Interviewer: Which surface does this nanobody cover? The target is an organic solvent tolerance-like N-terminal domain-containing protein from Acidihalobacter aeolianus.

Target: MQQNSLTIVGERLTVVAPPNAPVERLSMEGTPARFSDVTPKGRKVDGHAAHMRYLPASQQVHLDGAAELTEGANTFSSAHIVYDTKTGVVTAGTPGTRVEATLVPGKQTAPATGKPAP

Starting nanobody: QVQLQESGGGLVQAGGSLRLSCAASGRTDDIYLLGWFRQAPGKEREFVAAILRRIDISNYADSVKGRFTISRDNAKNTVYLQMNSLKPEDTAVYYCAAVDGSGSLGEYSYWGQGTQVTVSS

The two are predicted to dock like this:
């Protein structure tokens, strides 16, 4: 059975594509735009933000604008969140910005890491 | 490294169908794009179809659009090409190809050995 399909939903889709590939960069805008995925370890991931970008070559989803992401029982809020679709790692914030996270340990937990801003 | 193994080629009458498979093995975690190319005798290799590994978005060469469908099964590390309404001009060696994180999008670094498809009139 096919697994691990990433979905992105919103109001305005922009796609940049090279000749021999369907997508180089996918951008979605919404109020909010939403995405969902299942990590390699089977944990459900849901996110929303004003803007999302999917970058196939780096295997990342970037969430911008009141970004929020839930991975299992863990939640992350930041102006910017990066979700790595290959590893399931969540990175929140950028240097100089504030990150808020609620982490709930589980027996199959692969905790995401956030970098608090000063 | 990544190894790609095609299967499902053969001889078929015009108007018929074939389904090609490409199984990927090795260090497949970095593969984000899989595709099919073909090369007819005396011609250059040409793009047929490609699909992203993580989101269900694909594209096709104009010559096969509406007749061929690319799909994937990530649990099996396999990509498929369903070829319907086959024409003699579809006769070629079909190659599976893949791009990993070290390559530019659309610049395929890994190739299978190819599988022959022959469509008779």

Designer: It covers the target's loop around Pro22, a short helix at Pro56 and Ala57, and neighbouring strands and loops. Numbering is sequential along each chain, with no antibody scheme. All structures and outcomes here are computed, so experiments might disagree.

Interviewer: What happens when the binder's aspartate 30 goes to glutamine?

Designer: Asp30, in CDR1, forms a salt bridge with target Lys86 and a backbone hydrogen bond to target Gln59. Predicted binding is reduced, and no reliable pose emerges. Losing the charge pair is the likely cause.

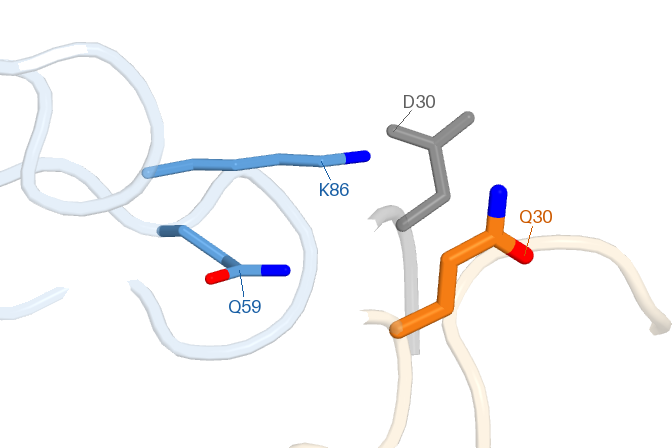
Asp30 to glutamine beside target Gln59 and Lys86, with the old side chain gray, the new orange and target residues blue. The close-ups each come from a single predicted structure, whose polar contacts are dashed; the text counts only contacts that most of the models share.

Interviewer: And alanine 50 to arginine with arginine 54 to leucine, in CDR2?

Designer: Ala50 grazes target Asn20 and Pro22. Arg54 pairs with the target's Asp37 and hydrogen-bonds to its backbone at Asn4, Leu6 and Thr85. The variant is far inferior by the score, with an uncertain pose. Leucine cannot form that salt bridge, though crowding at 50 may also contribute.

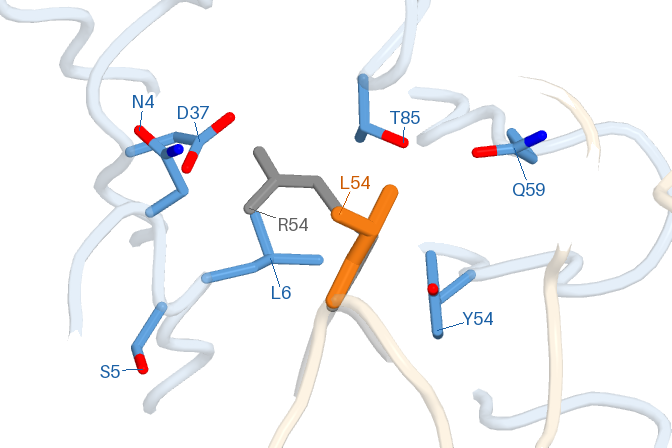
Arg54 to leucine, laid onto the earlier pose, near target Asn4, Leu6, Asp37 and Thr85.

Interviewer: What about isoleucine 57 to valine?

Designer: This CDR2 residue rests against target Pro22 and Val23. The mutation reduces predicted binding and leaves the placement doubtful. One carbon fewer may loosen the hydrophobic fit.

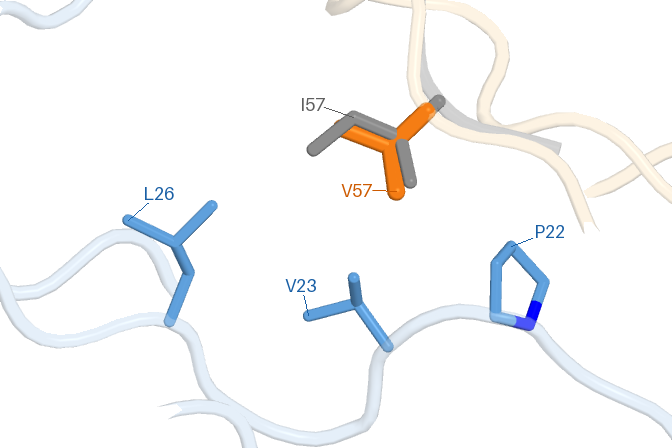
Ile57 to valine near target Pro22, Val23 and Leu26.

Interviewer: In CDR3, leucine 105 to lysine with serine 109 to histidine?

Designer: Leu105 lies against target Pro18, Ala21 and Glu24, while Ser109 has no lasting contact. Predicted binding is essentially unchanged, so the starting sequence remains the working design. Neither new residue engages the target steadily, suggesting that the leucine's packing is dispensable.

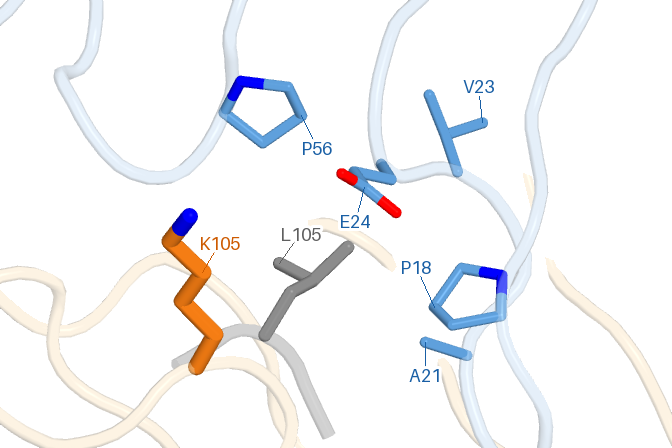
Leu105 to lysine near target Pro18, Ala21 and Glu24.

Interviewer: How about arginine 53 to leucine with glycine 101 to serine?

Designer: Arg53, in CDR2, makes no steady contact, and Gly101, in CDR3, brushes target Ala57. This variant is far superior by the score and becomes the working design. Leu53 packs against target Met1 and forms a backbone hydrogen bond with target Asn4, while Ser101 lightly touches the target's Ala57, Gln59 and Lys86. Binder Thr28, Asp29 and Arg54 also gain contacts with the target's first two residues. Securing that terminus may explain the gain, but the two mutations' shares cannot be separated.

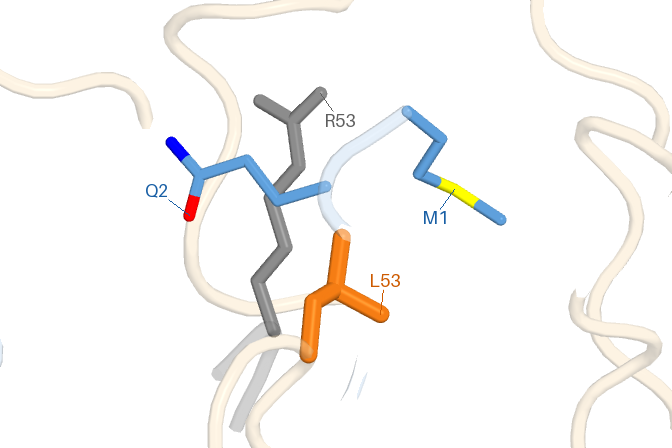
Arg53 to leucine beside target Met1 and Gln2.

Interviewer: From there, arginine 54 to leucine with asparagine 59 to lysine?

Designer: Arg54 now runs along the target's N-terminal segment, still paired with Asp37. Asn59, in CDR2, hydrogen-bonds to the backbone of target Pro19 and Ala21. Predicted binding is sharply reduced, without a trustworthy pose. Both variants lacking Arg54 suffer, which suggests it matters, although neither changes it alone.

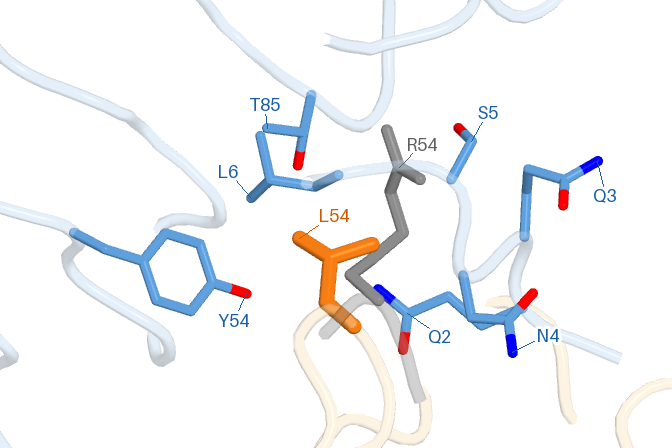
Arg54 to leucine near target Gln2 through Leu6, Tyr54 and Thr85.

Interviewer: And leucine 53 to serine with isoleucine 55 to threonine?

Designer: Leu53 sits on target Met1, and its CDR2 neighbour Ile55 on target Leu6, Ile8 and Tyr54. By the score, the pair is far inferior. Ser53 loses contact, Thr55 only hydrogen-bonds to the backbone of target Leu6, and the recently gained terminal contacts disappear. Small polar side chains probably cover these greasy patches poorly.

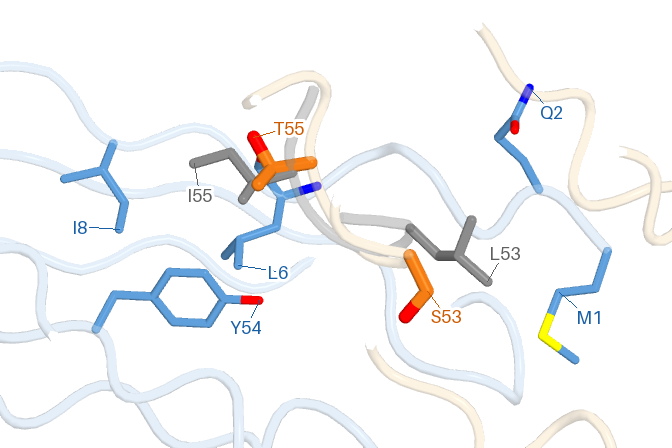
Leu53 to serine and Ile55 to threonine near target Met1, Leu6, Ile8 and Tyr54.

Interviewer: What does asparagine 59 to leucine do?

Designer: Besides its hydrogen bonds, Asn59 packs against target Ala21 and Pro22. Predicted binding is greatly reduced. The nanobody adopts a different pose, with Leu59 against target Ile8, Leu13, Leu26 and Met28. Plausibly, the amide helps hold the original orientation, whereas leucine favors a hydrophobic patch.

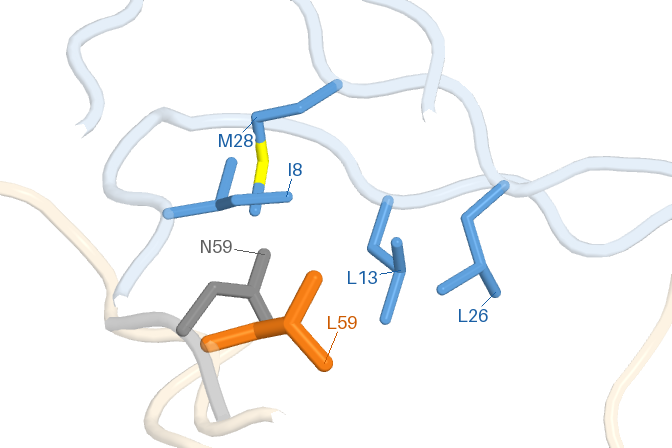
Asn59 to leucine, with the old binder laid onto the new pose, near target Ile8, Leu13, Leu26 and Met28.

Interviewer: Tyrosine 32 to histidine with leucine 52 to aspartate?

Designer: Tyr32, in CDR1, covers target Pro56 and Ala57, and Leu52, in CDR2, contacts target Pro22, Val23 and Pro56. The result is far inferior by the score, and its pose is unresolved. Burying a charge among nonpolar residues is probably costly, though the smaller ring at 32 could matter too.

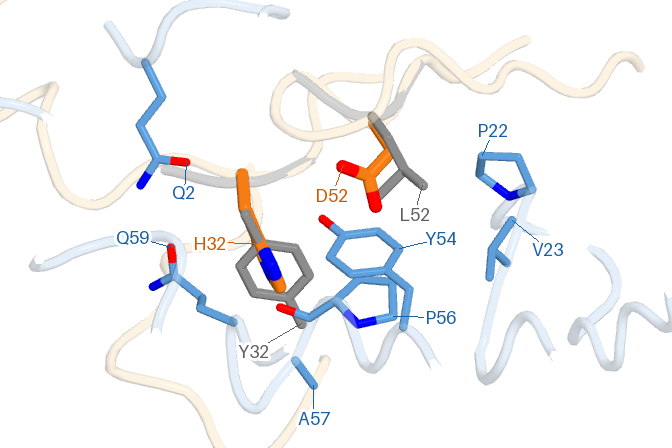
Tyr32 to histidine and Leu52 to aspartate, laid onto the earlier pose, near target Pro22, Val23, Pro56 and Ala57.

Interviewer: What about leucine 33 to glutamate?

Designer: Leu33, in CDR1, leans on target Pro22. Predicted binding is improved, making this the working design. Glu33 keeps that contact and adds a hydrogen bond to the backbone of target Val23, and framework Phe37 and Phe47 gain contacts with target Asn20, although a few contacts elsewhere lapse. Glutamate seems to fit because its stem packs while its tip finds a polar partner.

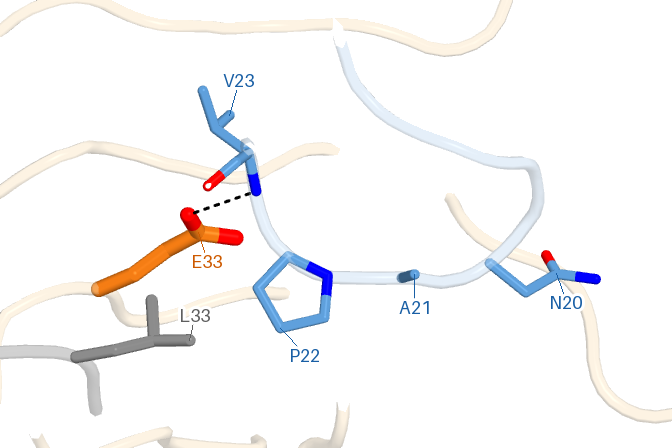
Leu33 to glutamate beside target Asn20 through Val23.

Interviewer: And tyrosine 108 to phenylalanine?

Designer: This CDR3 ring lies on target Ala21 and Pro22. The variant is superior by the score and takes over as the working design. Phe108 packs against the same residues. Shedding a hydroxyl may suit that nonpolar spot, but the contacts show no clear cause.

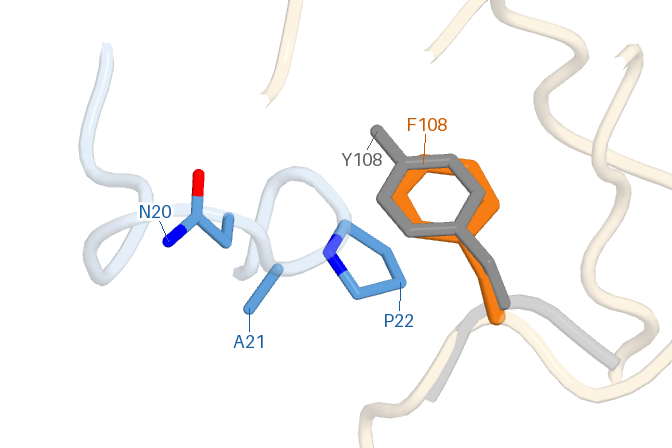
Tyr108 to phenylalanine beside target Asn20, Ala21 and Pro22.

Interviewer: How does leucine 34 to methionine with glycine 106 to asparagine fare?

Designer: Leu34, in CDR1, touches target Met1, and Gly106, in CDR3, skims target Ala21 and Pro22. Predicted binding is much reduced. Met34 loses its contact. Asn106 packs on target Pro22 and hydrogen-bonds to its backbone, but binder Tyr32 and Arg54 lose some contacts. The added side chain may displace the loop.

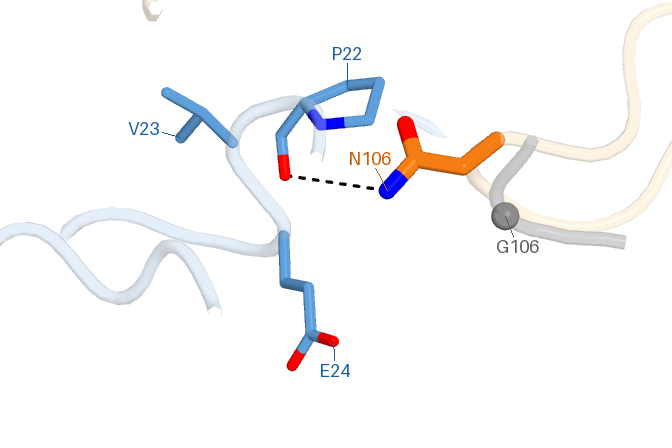
Gly106 to asparagine near target Pro22, Val23 and Glu24.

Interviewer: Glutamate 107 to phenylalanine?

Designer: Glu107, in CDR3, only just reaches target Pro22, yet the variant is far inferior by the score and has no dependable pose. So slight a contact does not explain the loss.

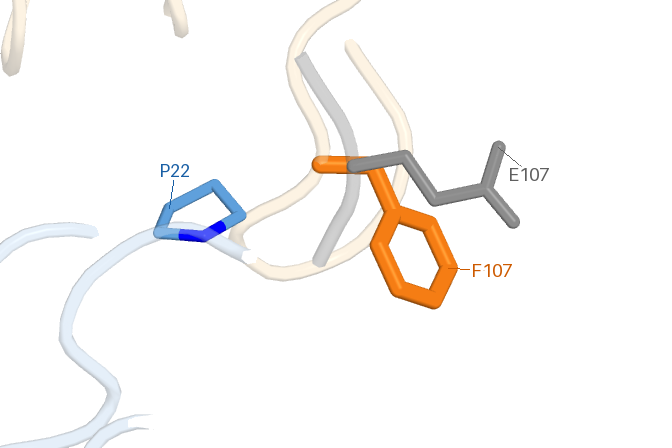
Glu107 to phenylalanine, laid onto the earlier pose, near target Pro22.

Interviewer: And glycine 106 to asparagine by itself?

Designer: Gly106 sits at the edge of target Ala21 and Pro22. Predicted binding is again heavily reduced, now with an uncertain pose. This mutation therefore suffices for a large loss, perhaps because the loop needs glycine's small size or flexibility.

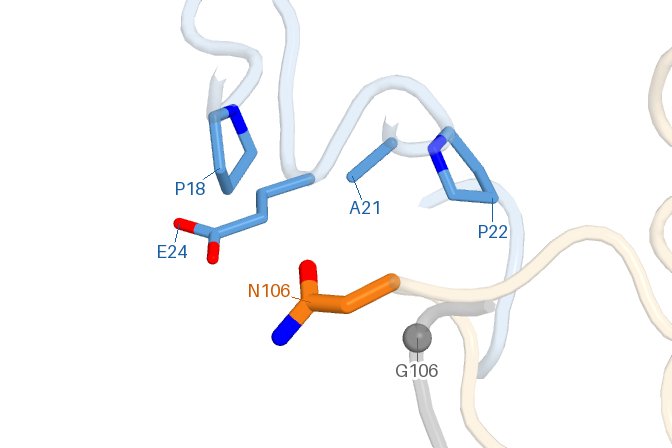
Gly106 to asparagine, laid onto the earlier pose, near target Pro18, Ala21, Pro22 and Glu24.

Interviewer: What about aspartate 30 to arginine with glycine 106 to glutamate?

Designer: Asp30 bonds with target Gln59 and Lys86, and Gly106 borders target Pro22. The combination is far inferior by the score, with no convincing placement. Arginine could repel the lysine, and glutamate could crowd the loop, so either may be responsible.

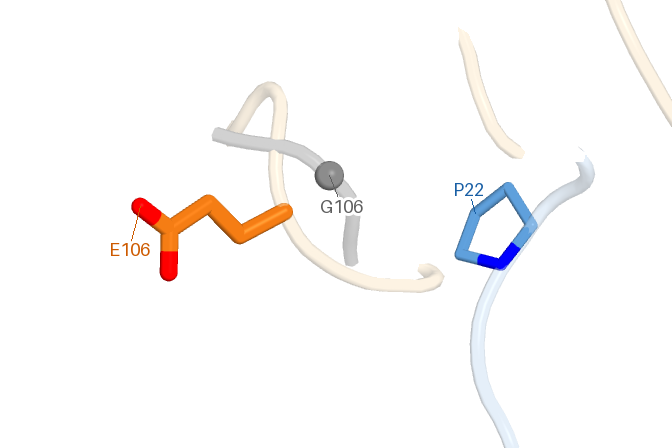
Gly106 to glutamate, laid onto the earlier pose, near target Pro22.

Interviewer: And serine 101 to leucine?

Designer: Ser101 now nestles against target Ala57 and Gln59, hydrogen-bonding to the latter. Predicted binding is strongly reduced. Leu101 packs against target Gln59 and Lys86 without that bond, and binder Tyr32 and Arg54 each lose a contact. The spot seems to favor something small and polar.

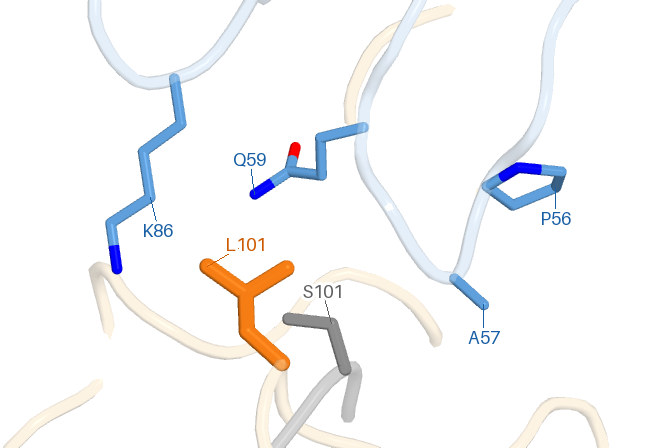
Ser101 to leucine near target Pro56, Ala57, Gln59 and Lys86.

Interviewer: Which design comes out best overall?

Designer: The one carrying leucine 33 to glutamate, arginine 53 to leucine, glycine 101 to serine and tyrosine 108 to phenylalanine. It is far superior to the start by the score, with a confidently predicted interface.

Its sequence: QVQLQESGGGLVQAGGSLRLSCAASGRTDDIYELGWFRQAPGKEREFVAAILLRIDISNYADSVKGRFTISRDNAKNTVYLQMNSLKPEDTAVYYCAAVDSSGSLGEFSYWGQGTQVTVSS

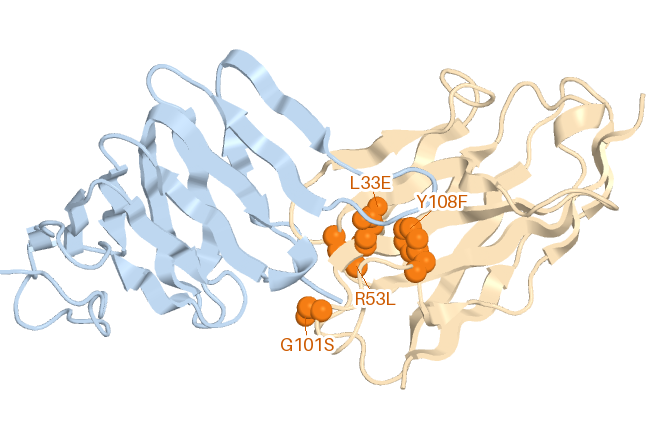
The final complex, with the target pale blue, the binder pale orange and side chains that differ from the start as orange spheres.

Interviewer: So what does this target want from a binder?

Designer: The predictions favor two charge pairs: binder Asp30 with target Lys86, and binder Arg54 with target Asp37. They favor hydrophobic packing from the binder's Tyr32, Leu52, Leu53, Ile55, Ile57 and Phe108, spanning the target's N-terminus, Pro22 loop and short helix, though several of these were only changed in pairs. Polar binder residues do well where they have partners, as Glu33 does with the backbone of target Val23 and Ser101 with target Gln59.

They also favor keeping the binder's Asn59, Gly106 and Glu107, while position 105 appears tolerant. Avoid breaking the charge pairs, shrinking the hydrophobic side chains or making them polar, and adding bulk at binder positions 101, 106 or 107.